Mutating a minibinder against ribosomal protein eL31

The target is the eukaryotic large ribosomal subunit protein eL31: MTKTKGEKINKSAINEVVTRECTIHLAKRVHNIGFKKRAPRAIKEIRKFAEREMGTTDVRIDTRLNKHIWSKGIRSTPFRIRVRLARRRNDDEDSPNKLYTYVTYVPVSTFKNLQTENVESSDD

The starting binder has 66 residues: QTELEKIFEEVLKAVKNPDAKEAIRVSYESSRYAYETEEGIKEFTEFIKKIIKAYEEEEEEEEENQ

This is the structural model for those sequences.
Amino acid sequence: MTKTKGEKINKSAINEVVTRECTIHLAKRVHNIGFKKRAPRAIKEIRKFAEREMGTTDVRIDTRLNKHIWSKGIRSTPFRIRVRLARRRNDDEDSPNKLYTYVTYVPVSTFKNLQTENVESSDD
Amino acid sequence: QTELEKIFEEVLKAVKNPDAKEAIRVSYESSRYAYETEEGIKEFTEFIKKIIKAYEEEEEEEEENQ
Repeated sequence: MTKTKGEKINKSAINEVVTRECTIHLAKRVHNIGFKKRAPRAIKEIRKFAEREMGTTDVRIDTRLNKHIWSKGIRSTPFRIRVRLARRRNDDEDSPNKLYTYVTYVPVSTFKNLQTENVESSDD
Repeated sequence: QTELEKIFEEVLKAVKNPDAKEAIRVSYESSRYAYETEEGIKEFTEFIKKIIKAYEEEEEEEEENQ
């Protein structure tokens, strides 16, 4: 029952599975890219976003997200996407990273009023 | 070398279009952990075929517009 103040432990921050839903504005991240390169650039930008948002360099993108980005062809990336970023423990002891971020596609009918939210993993 | 890596390497050797190569590489590197199962390998193969077809269709349209 002693003091718990300080930065030693914060339940949501340390060694915890943390899940967050975000909207990524892909259009502004690929607008200067030649048409033939937009789909692959969108994937790279999603990785960069997840790395900044979740603080891990190990970012793994779900195949459904990959397929969604390519669903309209090379040139026509979605203007926005809703993604779920799940920070998880890396069980591979050969990896230099203790945590990784798994990015999944969240299908939505509208992006209106969607903001970044912390969510509980549905796969708990 | 895994079977997935063999497939990836063979595809990169067969594809000539540098934009297609880059697209395949990006897709592989970003999601390769999901493709390491038997089901994943099939899914990767199907996805790669779609990428290749997309770039072939782009090349055909460019030729027609010239």

The site on the target combines a nonpolar patch (P40, I43, W70 and I74), a strand carrying I61, the polar side chains of T63 and N66, and basic residues including K36, K44, K67 and R75. The binder meets it with helices 2 and 3. However plausible they seem, all structures and binding effects here are computed predictions, not measurements. Each design is built on the running best, initially the starting binder. Below, residues belong to the binder unless identified as the target's.

Design 1. Set against the running best, the A23N+A54V+Y55M variant is predicted to bind more weakly. Beforehand, A23 rests on target P40 and W70, A54 touches target I74, and Y55 lies against target K36, W70 and I74 while hydrogen bonding to that lysine's backbone. The variant cannot be placed reliably, so its contacts are unknown. Losing the tyrosine's ring and hydroxyl is one possible cause, and putting a polar amide against the nonpolar patch is another.

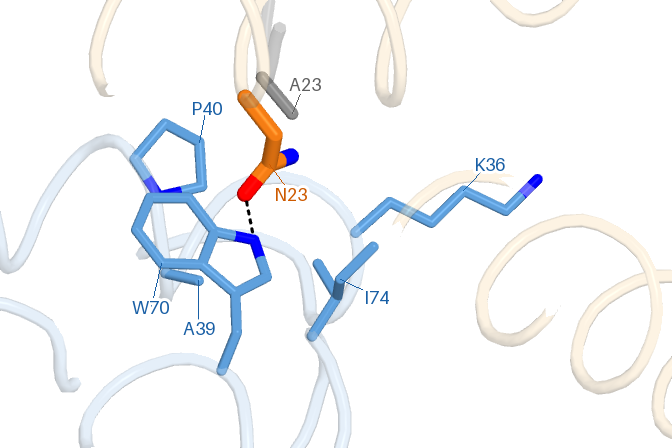
A23N is shown near target P40 and W70, with the old side chain gray, the new one orange and target residues blue. In every panel, a dashed line is a polar contact in that particular model; the text counts only contacts that most of the models share.

Design 2. The expected effect of D19N+E43D is that binding gets neither stronger nor weaker. N19 touches target K36 as D19 does, and the shorter D43 keeps the salt bridge to target K67 while giving up its packing there. Neither the charge at 19 nor that packing seems to matter much. The starting binder remains the running best.

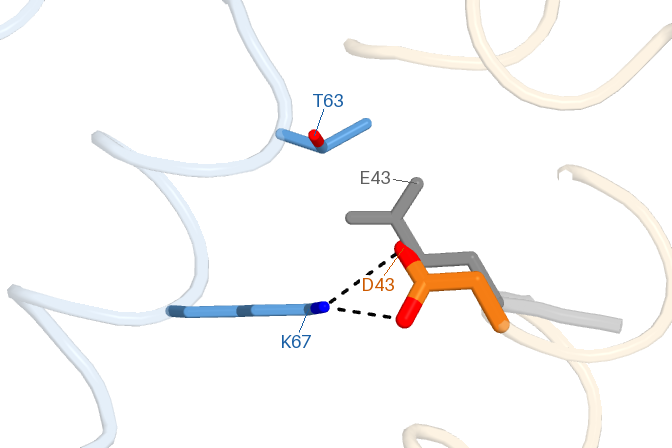
E43D is shown with target T63 and K67.

Design 3. When S30A+F47L is introduced, predicted binding improves, and both mutations are carried forward. A30 loses the serine's hydrogen bond to target N66 but keeps its packing and backbone-to-backbone hydrogen bond with target I61. L47 stays against target N66 and W70 while letting go of target K67. Nearby, S27 gains hydrogen bonds to target N66 and W70, and K50 now meets that tryptophan. The smaller side chains may let the helices settle better, though their shares cannot be separated.

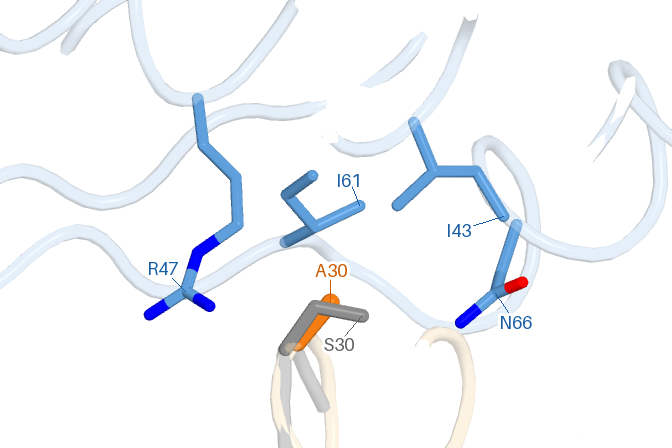
S30A is shown among target I43, R47, I61 and N66.

Design 4. Once A30Y+S31H+E43Y is made, the binder is expected to grip the target far more loosely. Y30 leans on target I43 and R47, H31 on target N66, and neither keeps its hydrogen bond to the backbone of target I61. S27 loses its hydrogen bonds too. Y43 adds bonds to the backbone of target T63 and K67, apparently too little to compensate. The bulkier residues probably push helix 2 away from the strand.

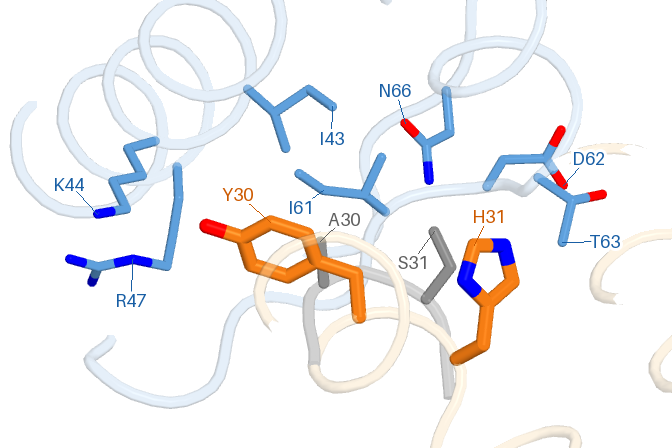
A30Y+S31H is shown with target I43, R47, I61 and N66.

Design 5. The A54L+E58A variant and the running best are predicted to bind about equally, so the pair is not adopted. Where A54 touches only target I74, L54 also reaches target W70 and G73. However, A58 gives up the glutamate's salt bridge to target R75 and its contact with target K36. The gain and the loss may cancel.

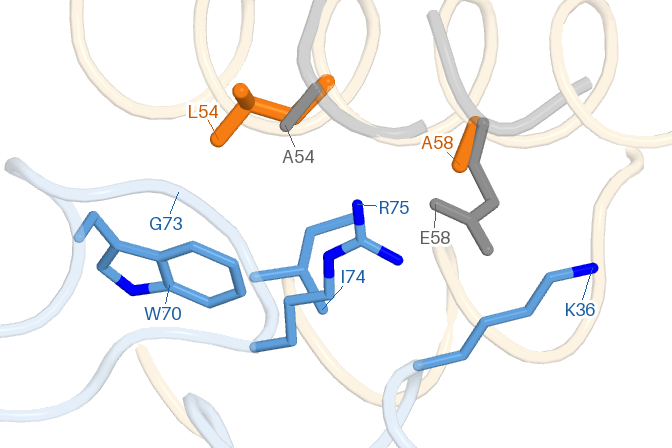
A54L+E58A is shown with target K36, W70, G73, I74 and R75.

Design 6. The computed effect of E29V+A30G+E61Y is weaker binding. Positions 29 and 61 only graze the target, before and after. G30 retains the backbone bond to target I61 but has no methyl group to pack there, and S27 loses a hydrogen bond to target N66. The missing methyl, together with glycine's tendency to loosen a helix, is a reasonable suspect.

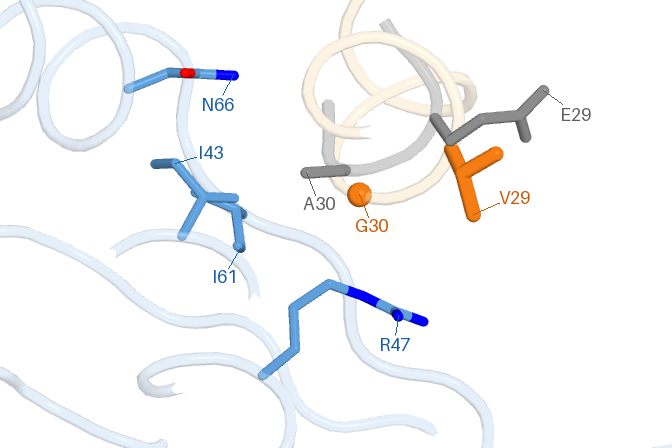
E29V+A30G is shown near target I43, R47, I61 and N66.

Design 7. When D19Y+A54L+E58A is introduced, modelled binding improves, and this becomes the running best. D19 hardly reaches target K36 and K37, whereas Y19 lies against both, as a ring can along lysine's hydrocarbon stem. L54 and A58 repeat the trade seen in design 5. Since only D19Y separates the two designs, it earns the credit in this background.

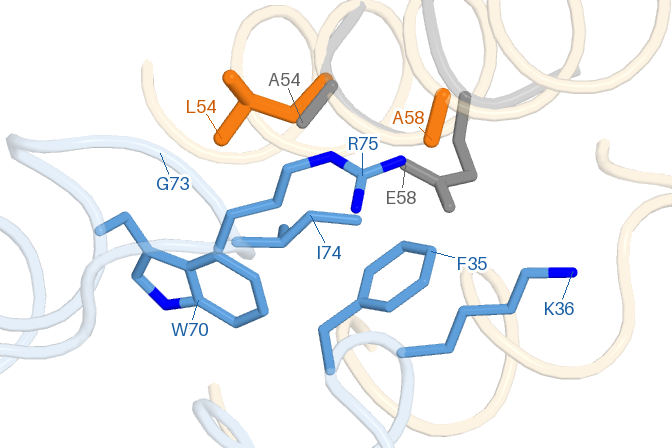
A54L+E58A is shown with target F35, W70, G73, I74 and R75.

Design 8. With E29K+L47E made, the binder is predicted to hold the target more loosely. K29 loses a marginal contact with target R47. E47 touches target K67 in place of the leucine's contact with target W70, and S27 and S31 each lose a hydrogen bond to target N66. A carboxylate is probably a poor substitute for leucine beside the tryptophan ring.

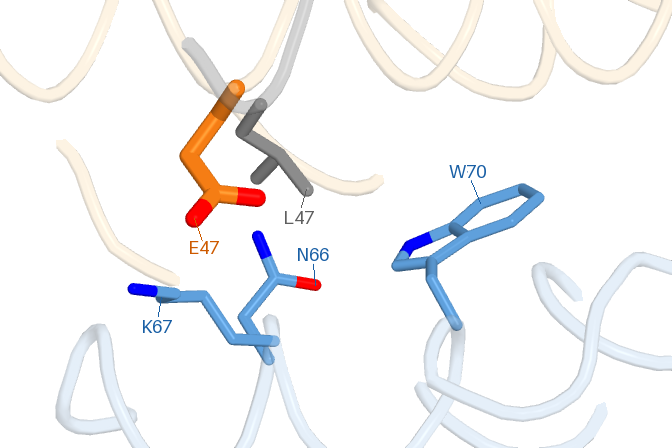
L47E is shown with target N66, K67 and W70.

Design 9. Compared with the running best, A23V+A30D is predicted to bind far more weakly. The original alanines sit against target W70 and I61, respectively, and no trustworthy arrangement emerges for the variant. Branched valine may crowd the tryptophan, and aspartate may be costly to bury beside the isoleucine, but there are no new contacts to confirm either idea.

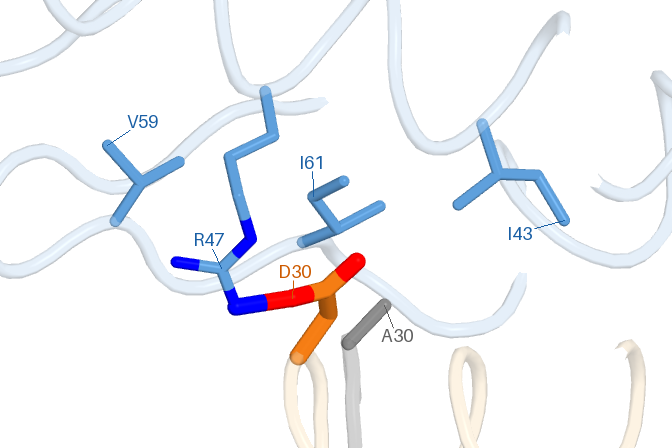
A30D is shown near target I43, R47, V59 and I61.

Design 10. The expected effect of A30Q+Y55I is much weaker binding. Q30 keeps the alanine's contacts with target I61 and adds target I43 and R47. I55, however, only brushes target K36 and I74, losing the tyrosine's hydrogen bond and its contact with target W70. This points toward Y55I, although crowding at 30 may contribute.

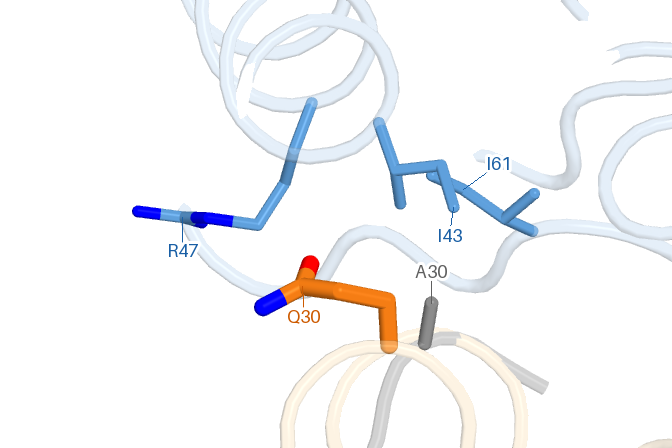
A30Q is shown with target I43, R47 and I61.

Design 11. When I7V+Y19F+L54Q is introduced, predicted binding holds steady, and the running best stays. Position 7 makes no lasting target contact. F19 covers target K36 and K37 as tyrosine does, suggesting that the hydroxyl is dispensable. Q54 still touches target G73 and I74, and trades packing on target W70 for a hydrogen bond to its backbone, so a polar residue seems acceptable here.

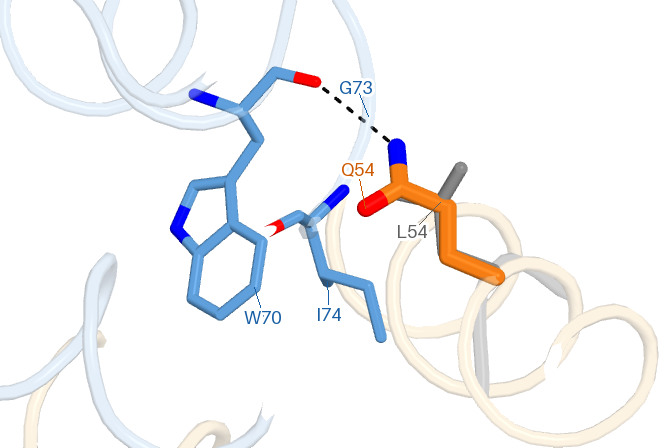
L54Q is shown with target W70, G73 and I74.

Design 12. Once E22Y+A23F is made, the modelled grip on the target loosens. Y22 touches target P40 and replaces the salt bridge to target K44 with a hydrogen bond. F23 reaches target A39 and P40 as well as W70, but Y55 loses that tryptophan, and S27 and S31 each lose a bond to target N66. The new rings seem to make their contacts at the expense of better ones.

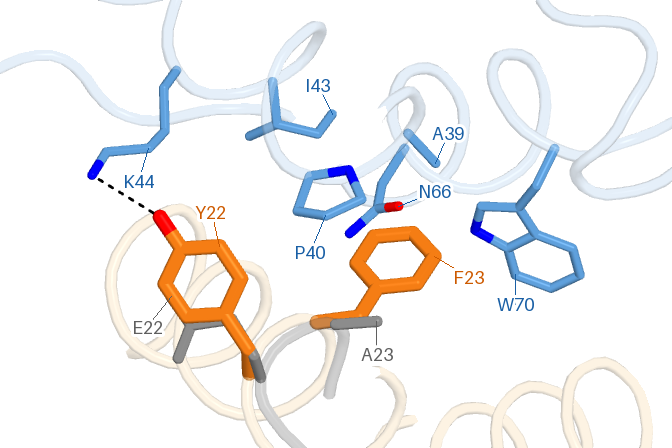
E22Y+A23F is shown with target A39, P40, K44 and W70.

Design 13. Against the running best, S27H+S31Y+Y55L is predicted to bind far more weakly. The serines normally supply hydrogen bonds to target I61, N66 and W70, and Y55 spans target K36, W70 and I74. The variant's position on the target is too uncertain to read contacts from. Plausibly, rings do not fit where the serines sit, and leucine lacks tyrosine's reach and hydroxyl.

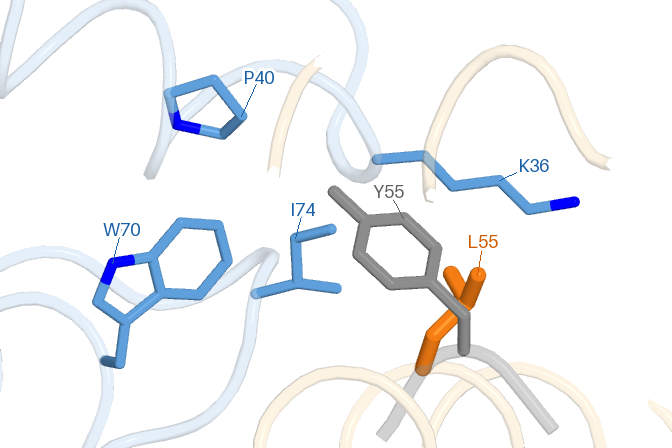
Y55L is shown near target K36, P40, W70 and I74.

Design 14. The predicted effect of A23M+A30L is that binding weakens. M23 touches target A39 and P40 instead of W70, while L30 keeps target I61 and adds target R47. Meanwhile V26 leaves target P40, and S27 and S31 again each lose a bond to target N66. Even nonpolar bulk at these positions appears to unseat helix 2.

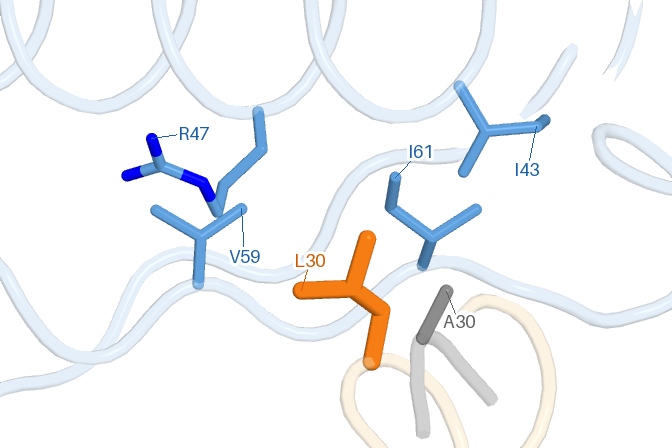
A30L is shown with target I43, R47, V59 and I61.

Design 15. When Y19E+K50A is introduced, computed binding is about unchanged, and neither mutation is kept. E19 gives up target K37 but stays against target K36 and forms a salt bridge with it, which may substitute for the ring's packing. A50 loses the lysine's contact with target W70 at no evident net cost.

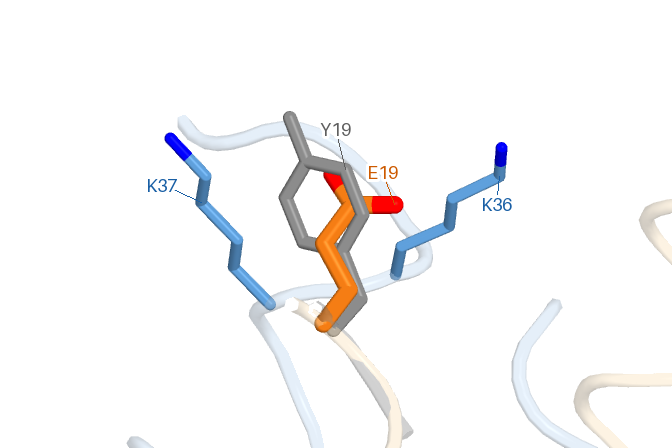
Y19E is shown with target K36 and K37.

Design 16. Once A23G+I48A is made, the binder is expected to grip the target more tightly, and both mutations are kept. A23 presses on target W70, whereas G23 only skims target P40 and W70. Position 48 has no lasting target contact in either form. The contacts do not explain the gain, and neither mutation is tested alone.

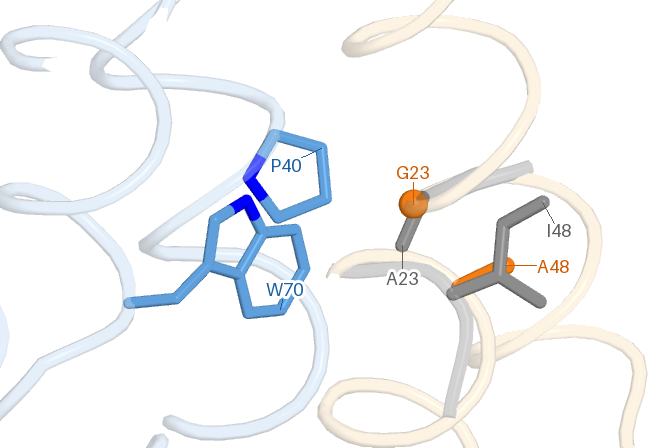
A23G+I48A is shown with target P40 and W70.

Design 16 is the best overall, carrying D19Y+A23G+S30A+F47L+I48A+A54L+E58A. It is predicted to bind far better than the starting binder, and its interface is modelled with confidence.

Its sequence is: QTELEKIFEEVLKAVKNPYAKEGIRVSYEASRYAYETEEGIKEFTELAKKIIKLYEEAEEEEEENQ

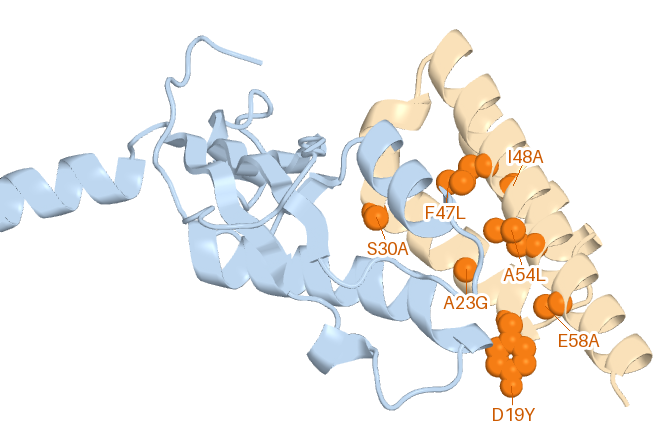
The final complex is shown with the target pale blue, the binder pale orange and the side chains that differ from the start as orange spheres.

On helix 2, the predictions favor small side chains where the target comes close: glycine or alanine at 23, alanine at 30 against target I61, and serines at 27 and 31 to hydrogen bond around target N66. V26 supplies nonpolar packing, though it is never varied, and E22 pairs with target K44. Position 19 seems to need a side chain that engages target K36, either an aromatic ring or glutamate.

On helix 3, the predictions favor nonpolar cover for target W70 and I74, with leucine at 47, the unvaried I51, and tyrosine at 55, which also bonds to the backbone of target K36. Position 54 accepts leucine or glutamine. Because the mutations come in groups, these preferences are inferences. They argue against bulk at 23, 27, 30 or 31, glycine at 30, a negative charge at 47, and replacing Y55.